Mutating a nanobody against a molybdopterin synthase sulfur carrier subunit

The target is the molybdopterin synthase sulfur carrier subunit from Planctomycetota.

Target sequence: MGRVADEGIMLQVKLFAQARQLAGSTQIELPWSDGQNVSRLKTELGQRCPALVPLIPSLLVAINNVYAANEAEIRCSDEVACFPPVSGG

Starting nanobody, numbered sequentially rather than by an antibody scheme: QVQLQESGGGLVQAGGSLRLSCAASGSSLSAYTMGWYRQAPGKEREFVAAIRIDGSTEYADSVKGRFTISRDNAKNTVYLQMNSLKPEDTAVYYCAVIYIPGEPYTYWGQGTQVTVSS

Structure prediction before any mutation:
Amino acid sequence: MGRVADEGIMLQVKLFAQARQLAGSTQIELPWSDGQNVSRLKTELGQRCPALVPLIPSLLVAINNVYAANEAEIRCSDEVACFPPVSGG
Amino acid sequence: QVQLQESGGGLVQAGGSLRLSCAASGSSLSAYTMGWYRQAPGKEREFVAAIRIDGSTEYADSVKGRFTISRDNAKNTVYLQMNSLKPEDTAVYYCAVIYIPGEPYTYWGQGTQVTVSS
């Protein structure tokens, strides 16, 4: 669930394990717009959190607790979480 | 397509300084968040420093107070000033474009070797 009024809709993205450690935060806000997907989310993560950039190609993304492919659509009301891969964490 | 070329690496004694440069062609750096990363043999590439479009900067904890990232938009170049170098700073250093509007990928330079001898 994002903030609406002044800045458009913002998506809350939860970060776990190595992703949380590298980002220094348990979650971040990213802009949401119609047509948002996992691939664009990963690009925006890299801009917001440059420390995550080397991890992003292998980063796993779950939408509403279900792992999603890069092409998967993200709706403004979705819960989004990011995890490093188990062996590379 | 943006192309990046790093320069300024070399061999330096511990405690010394180097200044790395990253010249861009194909697009203006003023439109991008730029970063420096490094990779030592047998290790994964790790974050060093970034400078955003608005000029705000971020550093890895291991280099804070010793390294400074800066940008000269007129020369289309990003710099990494590395002071108080330690042997553990030895690595290939890469310049990167982290965000390009309309493109979801990070673009990397070819890298420049920095070797710090004790």
């Amino acid at each position: 669930m994002g903030r609406v009024a002044d800045e458009g809709i913002m998506l809350q993205v939860k970060l776990f394990a190595q992703a949380r450690q590298l980002a220094g935060s348990t979650q971040i806000e990213l802009p949401w717009s119609d047509g948002q997907n996992v691939s664009r989310l990963k690009t925006e993560l890299g801009q917001r959190c440059p420390a995550l950039v080397p991890l992003i190609p292998s980063l796993l993304v779950a939408i509403n607790n279900v792992y999603a492919a890069n092409e998967a659509e993200i709706r403004c009301s979705d819960e989004v979480a990011c995890f490093p891969p188990v062996s590379g964490g | 397509q943006v192309q990046l070329q790093e320069s300024g690496g070399g061999l330096v004694q511990a405690g010394g300084s180097l200044r790395l440069s990253c010249a861009a062609s194909g697009s203006s750096l003023s439109a991008y968040t730029m970063g420096w990363y490094r990779q030592a043999p047998g290790k994964e590439r790790e974050f060093v420093a970034a400078i955003r479009i608005d000029g705000s900067t971020e550093y890895a904890d291991s280099v804070k107070g010793r390294f400074t990232i800066s940008r000269d938009n007129a020369k289309n170049t990003v710099y990494l000033q590395m002071n108080s170098l330690k042997p553990e700073d030895t690595a290939v250093y890469y310049c990167a474009v982290i965000y390009i509007p309309g493109e979801p990928y990070t673009y990397w330079g070819q890298g420049t070797q920095v070797t710090v001898s004790s």

Every structure and every effect on binding here is a computed prediction, and none has been measured.

1. Q: What is the best estimate for Glu58→Arg/Ile98→Val/Tyr99→His in the binder: stronger, weaker or unchanged binding? A: Much weaker, by this estimate. In the parent (the best design so far, here the starting one), CDR2's Glu58 lies against target Pro50. In CDR3, Ile98 touches target Gly46 and Val53, and Tyr99 touches target Thr43 and Gln47. The mutations reverse a charge and shrink both CDR3 side chains, and no reliable binding position emerges. The parent stays.

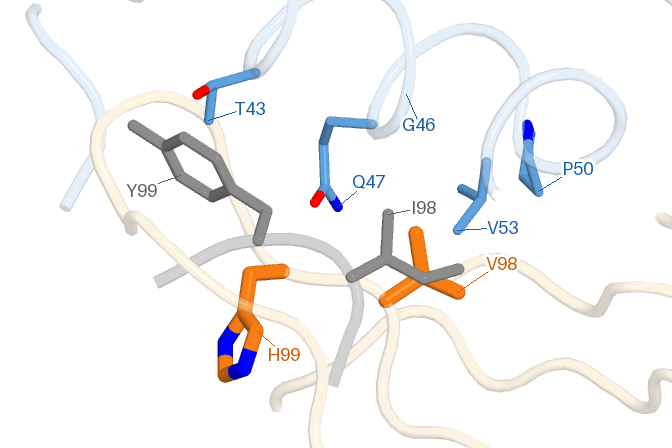
Ile98→Val/Tyr99→His near target Thr43, Gly46, Gln47 and Val53, with old side chains gray, new ones orange and target residues blue. These views use one predicted model apiece and draw its polar contacts as dashes; a bond that most other predictions lack is treated as absent in the text.

2. Q: Is Thr33→Asp/Tyr99→Phe/Pro104→Leu likely to make the binder stickier? A: No, likely far less sticky. The parent's Thr33, in CDR1, grazes target Gln47, and the backbone of CDR3's Pro104 hydrogen-bonds to target Thr43. Adding a charge, removing Tyr99's hydroxyl and losing a proline that stiffens the loop could each contribute, but the design cannot be placed with confidence. The parent is kept.

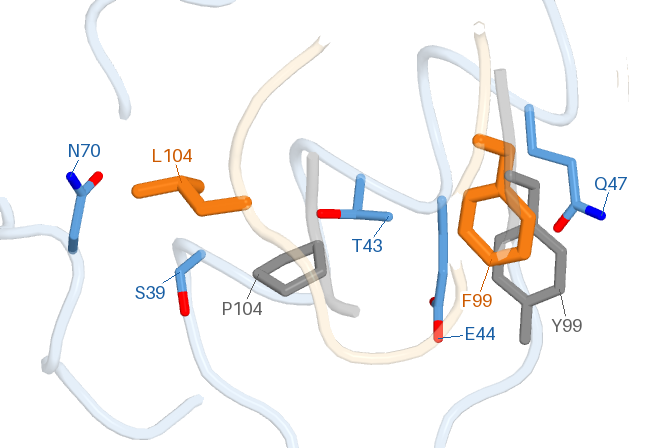
Tyr99→Phe/Pro104→Leu beside target Thr43, Glu44 and Gln47.

3. Q: Is Thr33→Val/Glu58→Tyr/Tyr99→Leu worth making? A: Probably not; binding is predicted to fall. All three mutations make the binder greasier where the parent meets target Thr43, Gln47 and Pro50. No dependable pose results, so extra hydrophobicity alone seems insufficient, and the design is dropped.

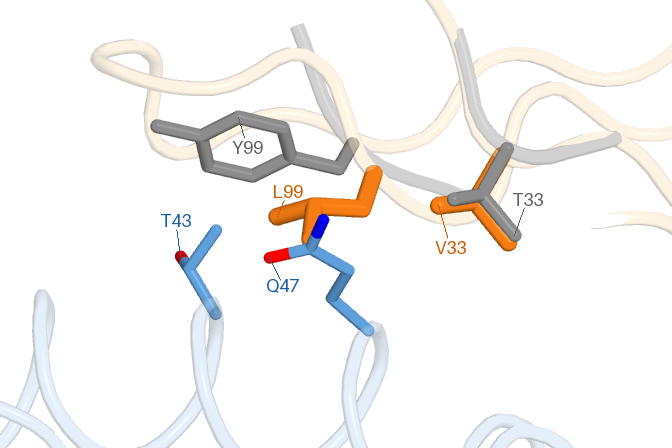
Tyr99→Leu/Thr33→Val overlaid on the parent's pose, with target Thr43 and Gln47.

4. Q: Does Arg52→Glu/Tyr99→Phe strengthen, weaken or preserve binding? A: It weakens it greatly, by this estimate. The parent's Arg52, in CDR2, hydrogen-bonds to the backbone of target Arg48 and rests against target Pro50. Arginine can donate hydrogen bonds to backbone carbonyls, which a charged glutamate cannot. That may be why the pose becomes uncertain, though Phe99 could share the blame. Neither mutation is kept.

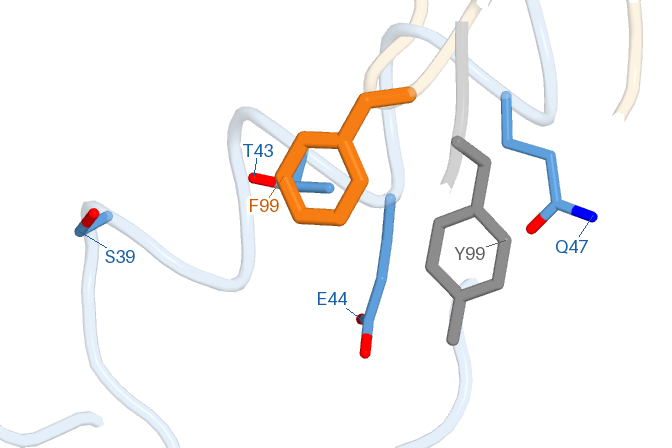
Tyr99→Phe overlaid on the parent's pose, near target Thr43, Glu44 and Gln47.

5. Q: Should we expect a stickier binder from Ala50→Pro/Glu103→Asn/Thr106→Leu? A: No, likely a much less sticky one. The parent's Ala50, in CDR2, sits against target Pro50. In CDR3, Glu103 skims target Thr43 and Thr106 touches target Val53. Proline lacks a backbone NH and may distort the strand carrying position 50, but with no trustworthy pose the cause stays open. The parent stands.

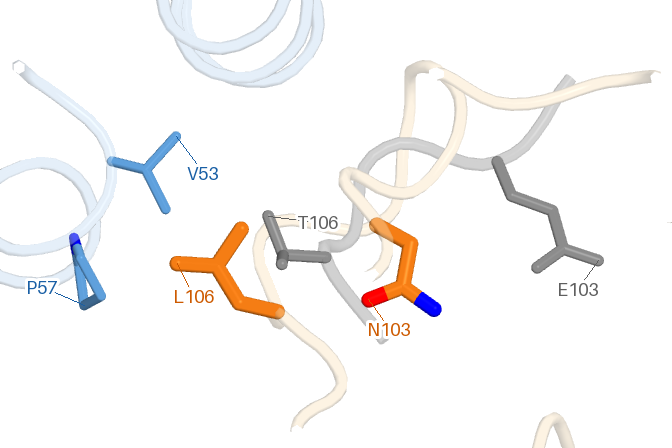
Thr106→Leu/Glu103→Asn with target Val53 and Pro57.

6. Q: How about Thr33→Leu/Glu58→Arg/Ile98→Leu: worth it? A: Probably not; a steep fall in binding is predicted, and no convincing complex forms. Leucine branches differently from isoleucine, which could spoil position 98's fit against target Gly46 and Val53. Yet this design shares Arg58 with design 1, so the charge reversal beside target Pro50 is also a suspect. The parent remains.

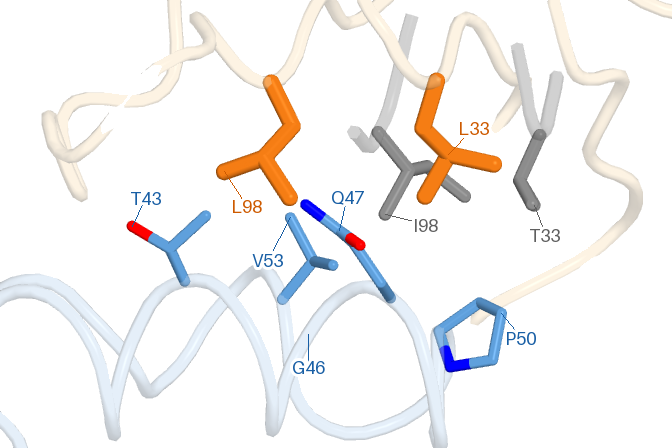
Ile98→Leu/Thr33→Leu near target Gly46, Gln47, Pro50 and Val53.

7. Q: What is the best guess for binding after Arg52→Thr/Ile98→Arg? A: Far weaker, by this estimate, with no settled pose. Threonine is probably too short to reach the backbone of target Arg48, while Arg98 brings a long, charged side chain to the nonpolar spot at target Gly46 and Val53. Either could be costly, and both are discarded.

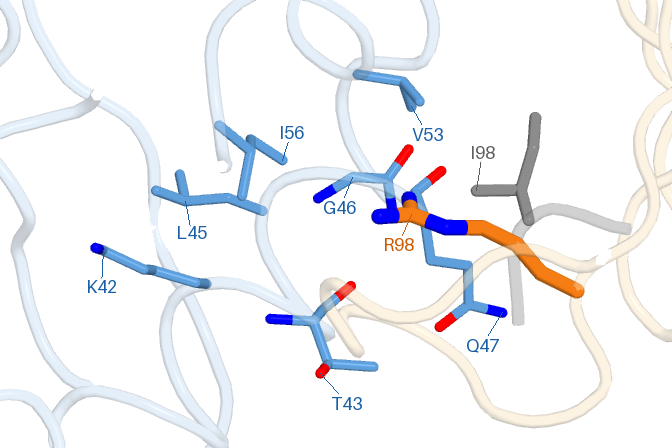
Ile98→Arg overlaid on the parent's pose, among target Thr43, Gly46, Gln47 and Val53.

8. Q: Is the binder likely to grip better with Arg52→Thr/Glu58→Phe? A: No, likely far worse. Both parent residues touch target Pro50. An aromatic ring can stack well on proline, but any such benefit from Phe58 fails to show alongside the loss of Arg52's hydrogen-bonding group. The design finds no reliable placement, and the parent stays.

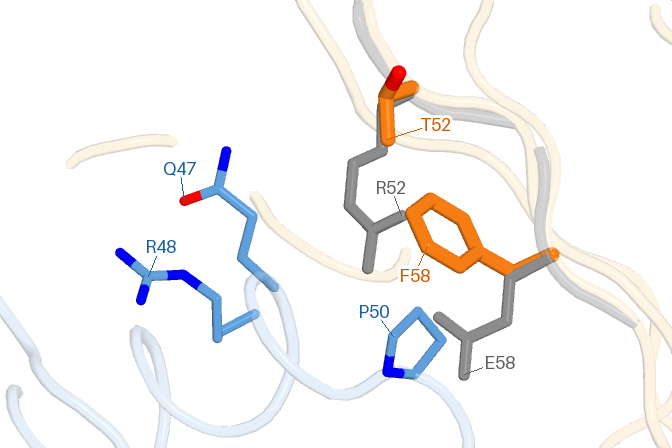
Arg52→Thr/Glu58→Phe overlaid on the parent's pose, with target Gln47, Arg48 and Pro50.

9. Q: Would Thr33→Ala/Arg52→Lys/Thr106→Val pay off? A: Probably not; weaker binding is predicted. Lys52 only brushes target Gln47 and Arg48, losing arginine's hydrogen bond and its contact with target Pro50. Ala33 makes no consistent contact. Val106 still touches target Val53, but binder Ile98 no longer does. Lysine keeps the positive charge, which suggests that arginine's reach and flat, hydrogen-bonding tip matter, although the other mutations cloud the comparison. The parent is retained.

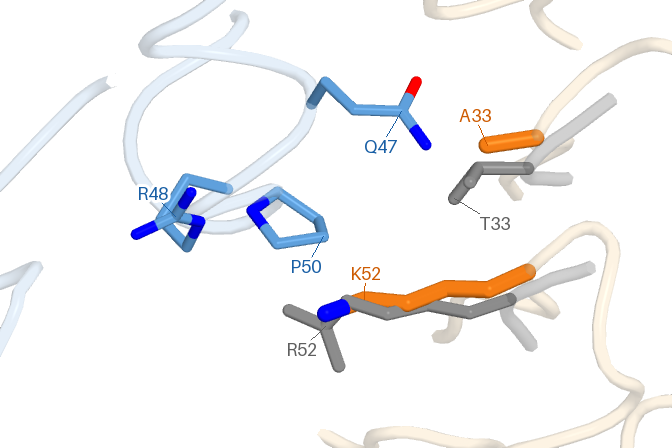
Arg52→Lys/Thr33→Ala facing target Gln47, Arg48 and Pro50.

10. Q: Is binding stronger, weaker or the same with Arg52→Glu/Tyr99→Leu? A: Much weaker, by this estimate. As in design 4, glutamate cannot supply Arg52's bond to the backbone of target Arg48. Using leucine instead of phenylalanine at position 99, by target Thr43 and Gln47, does not restore a credible pose. The design is set aside.

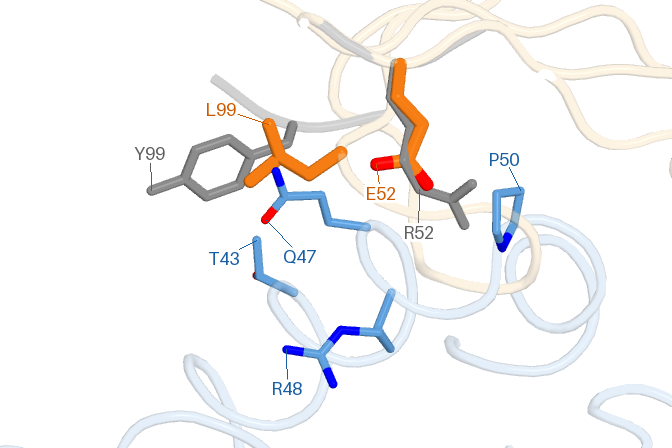
Tyr99→Leu/Arg52→Glu overlaid on the parent's pose, with target Thr43, Gln47, Arg48 and Pro50.

11. Q: Is Ala50→Tyr/Tyr99→Gln likely to add stickiness? A: No, it likely takes a great deal away. The small methyl group of binder Ala50 already touches target Pro50, so a tyrosine there may simply not fit. Gln99 also changes the surface offered to target Thr43 and Gln47, and the pose is too uncertain to separate the effects. The parent holds.

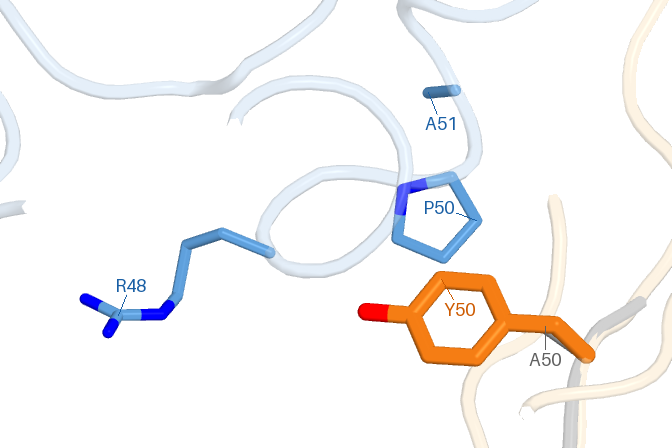
Ala50→Tyr overlaid on the parent's pose, by target Arg48, Pro50 and Ala51.

12. Q: Is Tyr99→Ser/Thr106→Asn worth a try? A: Probably, yes. A gain in binding is predicted. Tyr99's packing against target Thr43 and Gln47 gives way to a hydrogen bond from Ser99's backbone to Gln47. Binder Thr33 and the backbone of Ile98 also gain hydrogen bonds to that glutamine, while Asn106 loses steady contact with target Val53. Removing the bulky ring may let CDR3 settle closer to Gln47, whose amide can both donate and accept hydrogen bonds, though neither mutation is tested alone. This design becomes the parent.

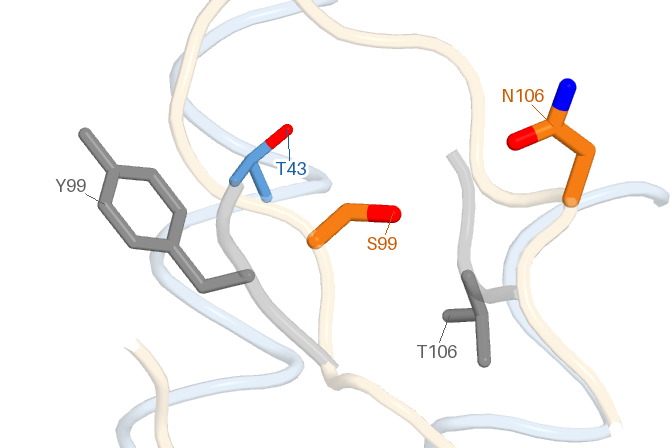
Tyr99→Ser/Thr106→Asn with target Thr43, the previous binder overlaid on the new pose.

13. Q: Which way does Glu58→Thr/Ser99→Phe/Pro101→Leu move binding, if at all? A: Sharply down, by this estimate. In the new parent, Glu58 still touches target Pro50, and CDR3's Pro101 rests on target Thr43. A ring at position 99 may crowd the backbone's approach to target Gln47, but the other mutations also alter contacting residues, and no secure pose is available to judge by. The parent stays.

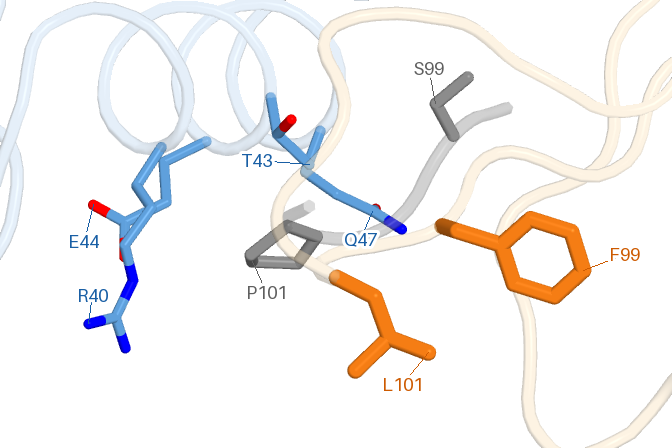
Ser99→Phe/Pro101→Leu near target Arg40, Thr43, Glu44 and Gln47.

14. Q: Does Arg52→Asn/Ser99→Tyr/Ile100→Leu promise a stickier binder? A: No, likely a far less sticky one, with no clear placement. The parent's Arg52 now bonds to the backbone of target Gln47, which the shorter asparagine may not reach. Tyr99 brings back the bulk removed in design 12. Ile100, in CDR3, only grazes target Thr43 and Gln47, making its mutation a less obvious cause. None is carried forward.

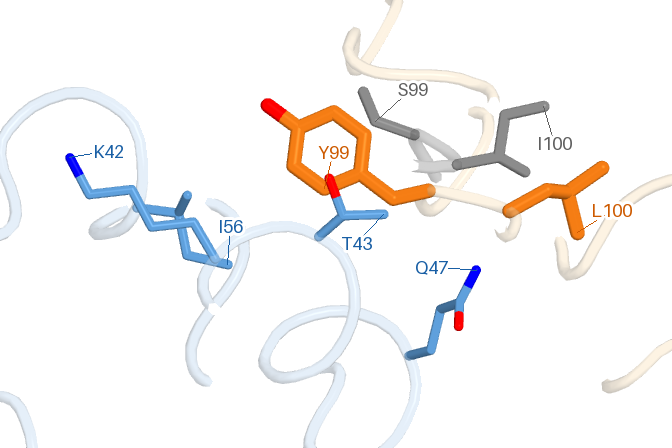
Ser99→Tyr/Ile100→Leu with target Lys42, Thr43, Gln47 and Ile56.

15. Q: Is Ile100→Thr/Pro101→Ile worth having? A: Not for binding; little change is expected. Thr100 skims target Thr43 and Gln47 just as isoleucine does. Ile101 lies against target Glu44, where proline touches Thr43, apparently trading one contact for another. This stretch of CDR3 seems to tolerate some change, but the parent stays.

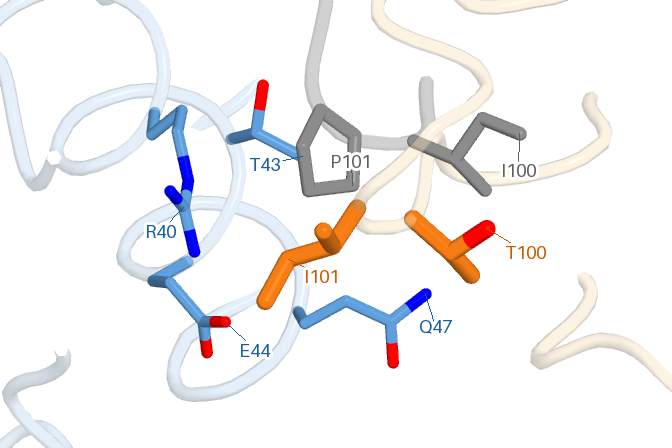
Pro101→Ile/Ile100→Thr beside target Arg40, Thr43, Glu44 and Gln47.

16. Q: What is the best estimate for Thr33→Ile/Ile100→Thr/Pro101→Ile: stronger, weaker or unchanged binding? A: Stronger, by this estimate. Ile33 packs against target Gln47 in place of threonine's hydrogen bond, and Ile98's backbone bond to Gln47 is lost too. Thr100 stays peripheral, while Ile101 spreads across target Arg40, Thr43 and Glu44. Only Thr33→Ile separates this from design 15, so it earns the credit in this background. These polar target side chains have nonpolar carbons, and covering them with isoleucine plausibly outweighs the lost bonds. All three mutations enter the new parent.

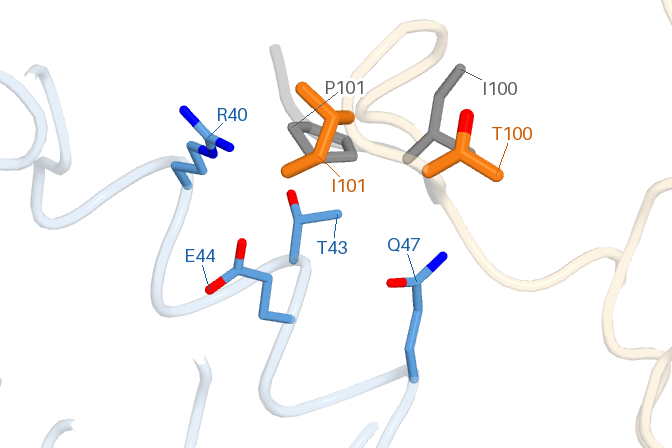
Pro101→Ile/Ile100→Thr with target Arg40, Thr43, Glu44 and Gln47.

17. Q: Is Ile33→Lys/Ala50→Glu/Ser99→Ala likely to make the binder stickier? A: No, likely much less sticky. Charges replace the nonpolar side chains touching target Gln47 and Pro50, and burying them is probably costly. Alanine could in principle keep position 99's backbone bond to Gln47, but without a believable pose the value of serine's hydroxyl remains unknown. The parent is kept.

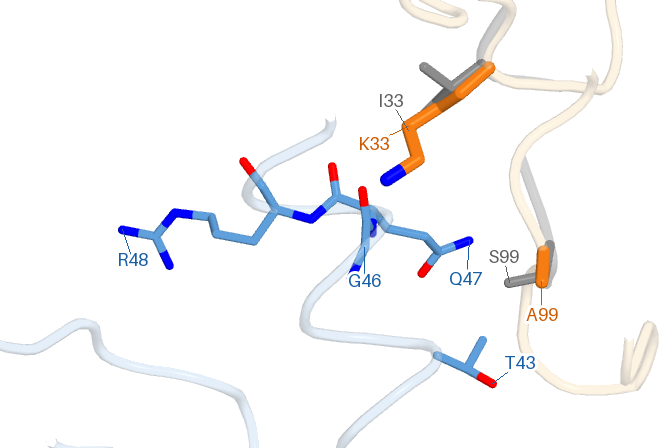
Ser99→Ala/Ile33→Lys overlaid on the parent's pose, near target Thr43, Gly46, Gln47 and Arg48.

18. Q: Is there anything to gain from Arg52→Asn/Glu58→Asn/Asn106→Asp? A: Probably not; binding is predicted to drop heavily, and the pose becomes unreliable. The parent's Arg52 bonds to the backbones of both target Gln47 and Arg48, a span asparagine is unlikely to cover. Asn58 shortens a side chain touching target Pro50, and Asp106 adds a charge near target Val53. The parent stands.

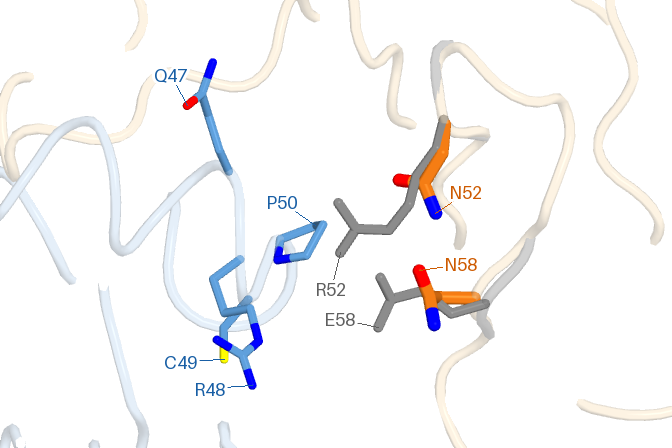
Arg52→Asn/Glu58→Asn overlaid on the parent's pose, with target Gln47, Arg48, Cys49 and Pro50.

19. Q: Does Arg52→Gly/Ile101→Ala strengthen, weaken or preserve binding? A: It weakens it severely, by this estimate, leaving no dependable pose. Glycine has no side chain to bond to the backbone of target Gln47 and Arg48, and alanine can cover little of target Arg40, Thr43 and Glu44. Two parts of the interface are probably undermined at once, and the parent stays.

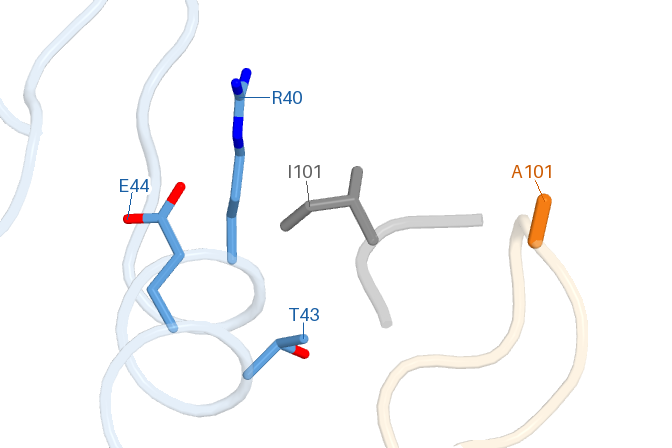
Ile101→Ala overlaid on the parent's pose, facing target Arg40, Thr43 and Glu44.

Design 16 is the best overall, carrying Thr33→Ile/Tyr99→Ser/Ile100→Thr/Pro101→Ile/Thr106→Asn. It is predicted to bind far better than the starting nanobody, with a confidently modelled interface.

Final sequence: QVQLQESGGGLVQAGGSLRLSCAASGSSLSAYIMGWYRQAPGKEREFVAAIRIDGSTEYADSVKGRFTISRDNAKNTVYLQMNSLKPEDTAVYYCAVISTIGEPYNYWGQGTQVTVSS

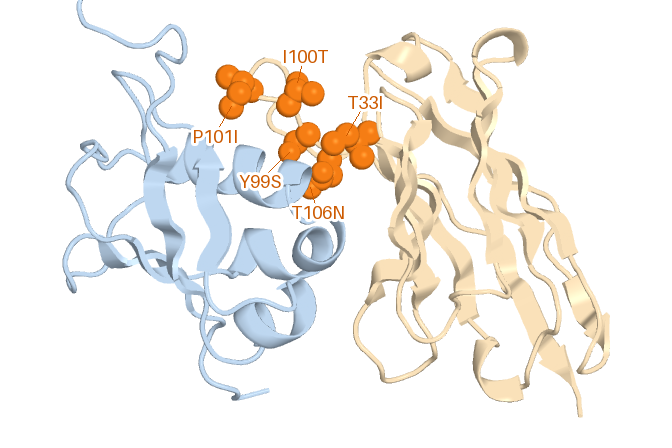
The whole final complex, with the target pale blue, the binder pale orange and side chains that differ from the start as orange spheres.

The predictions favor a binder that covers the target's largely helical stretch from Arg40 to Pro54, especially Gln47. Around that glutamine they favor nonpolar Ile33 and Ile98, with Ile98 also reaching target Val53, and a small serine at 99 whose backbone makes a hydrogen bond. Arg52 donates hydrogen bonds to the target backbone at Gln47 and Arg48, and Ile101 covers target Arg40, Thr43 and Glu44. Positions 100 and 106 make little contact.

Target Pro50 is cradled by binder Ala50, Glu58 and the framework's Phe47, which also touches target Ala51. Framework Tyr37 bonds to Pro50's backbone and lies against target Val53 and Pro54, and framework Trp108 also meets Val53. These aromatic residues suit that nonpolar patch, though none is mutated here.

The predictions argue against replacing Arg52, even with lysine, putting bulk at 50 or back at 99, and placing charges at 33, 50 or 98. Every design that changes Glu58 also fares worse. Each of these warnings rests on mutations made in combination, so they are leads for single-mutation tests.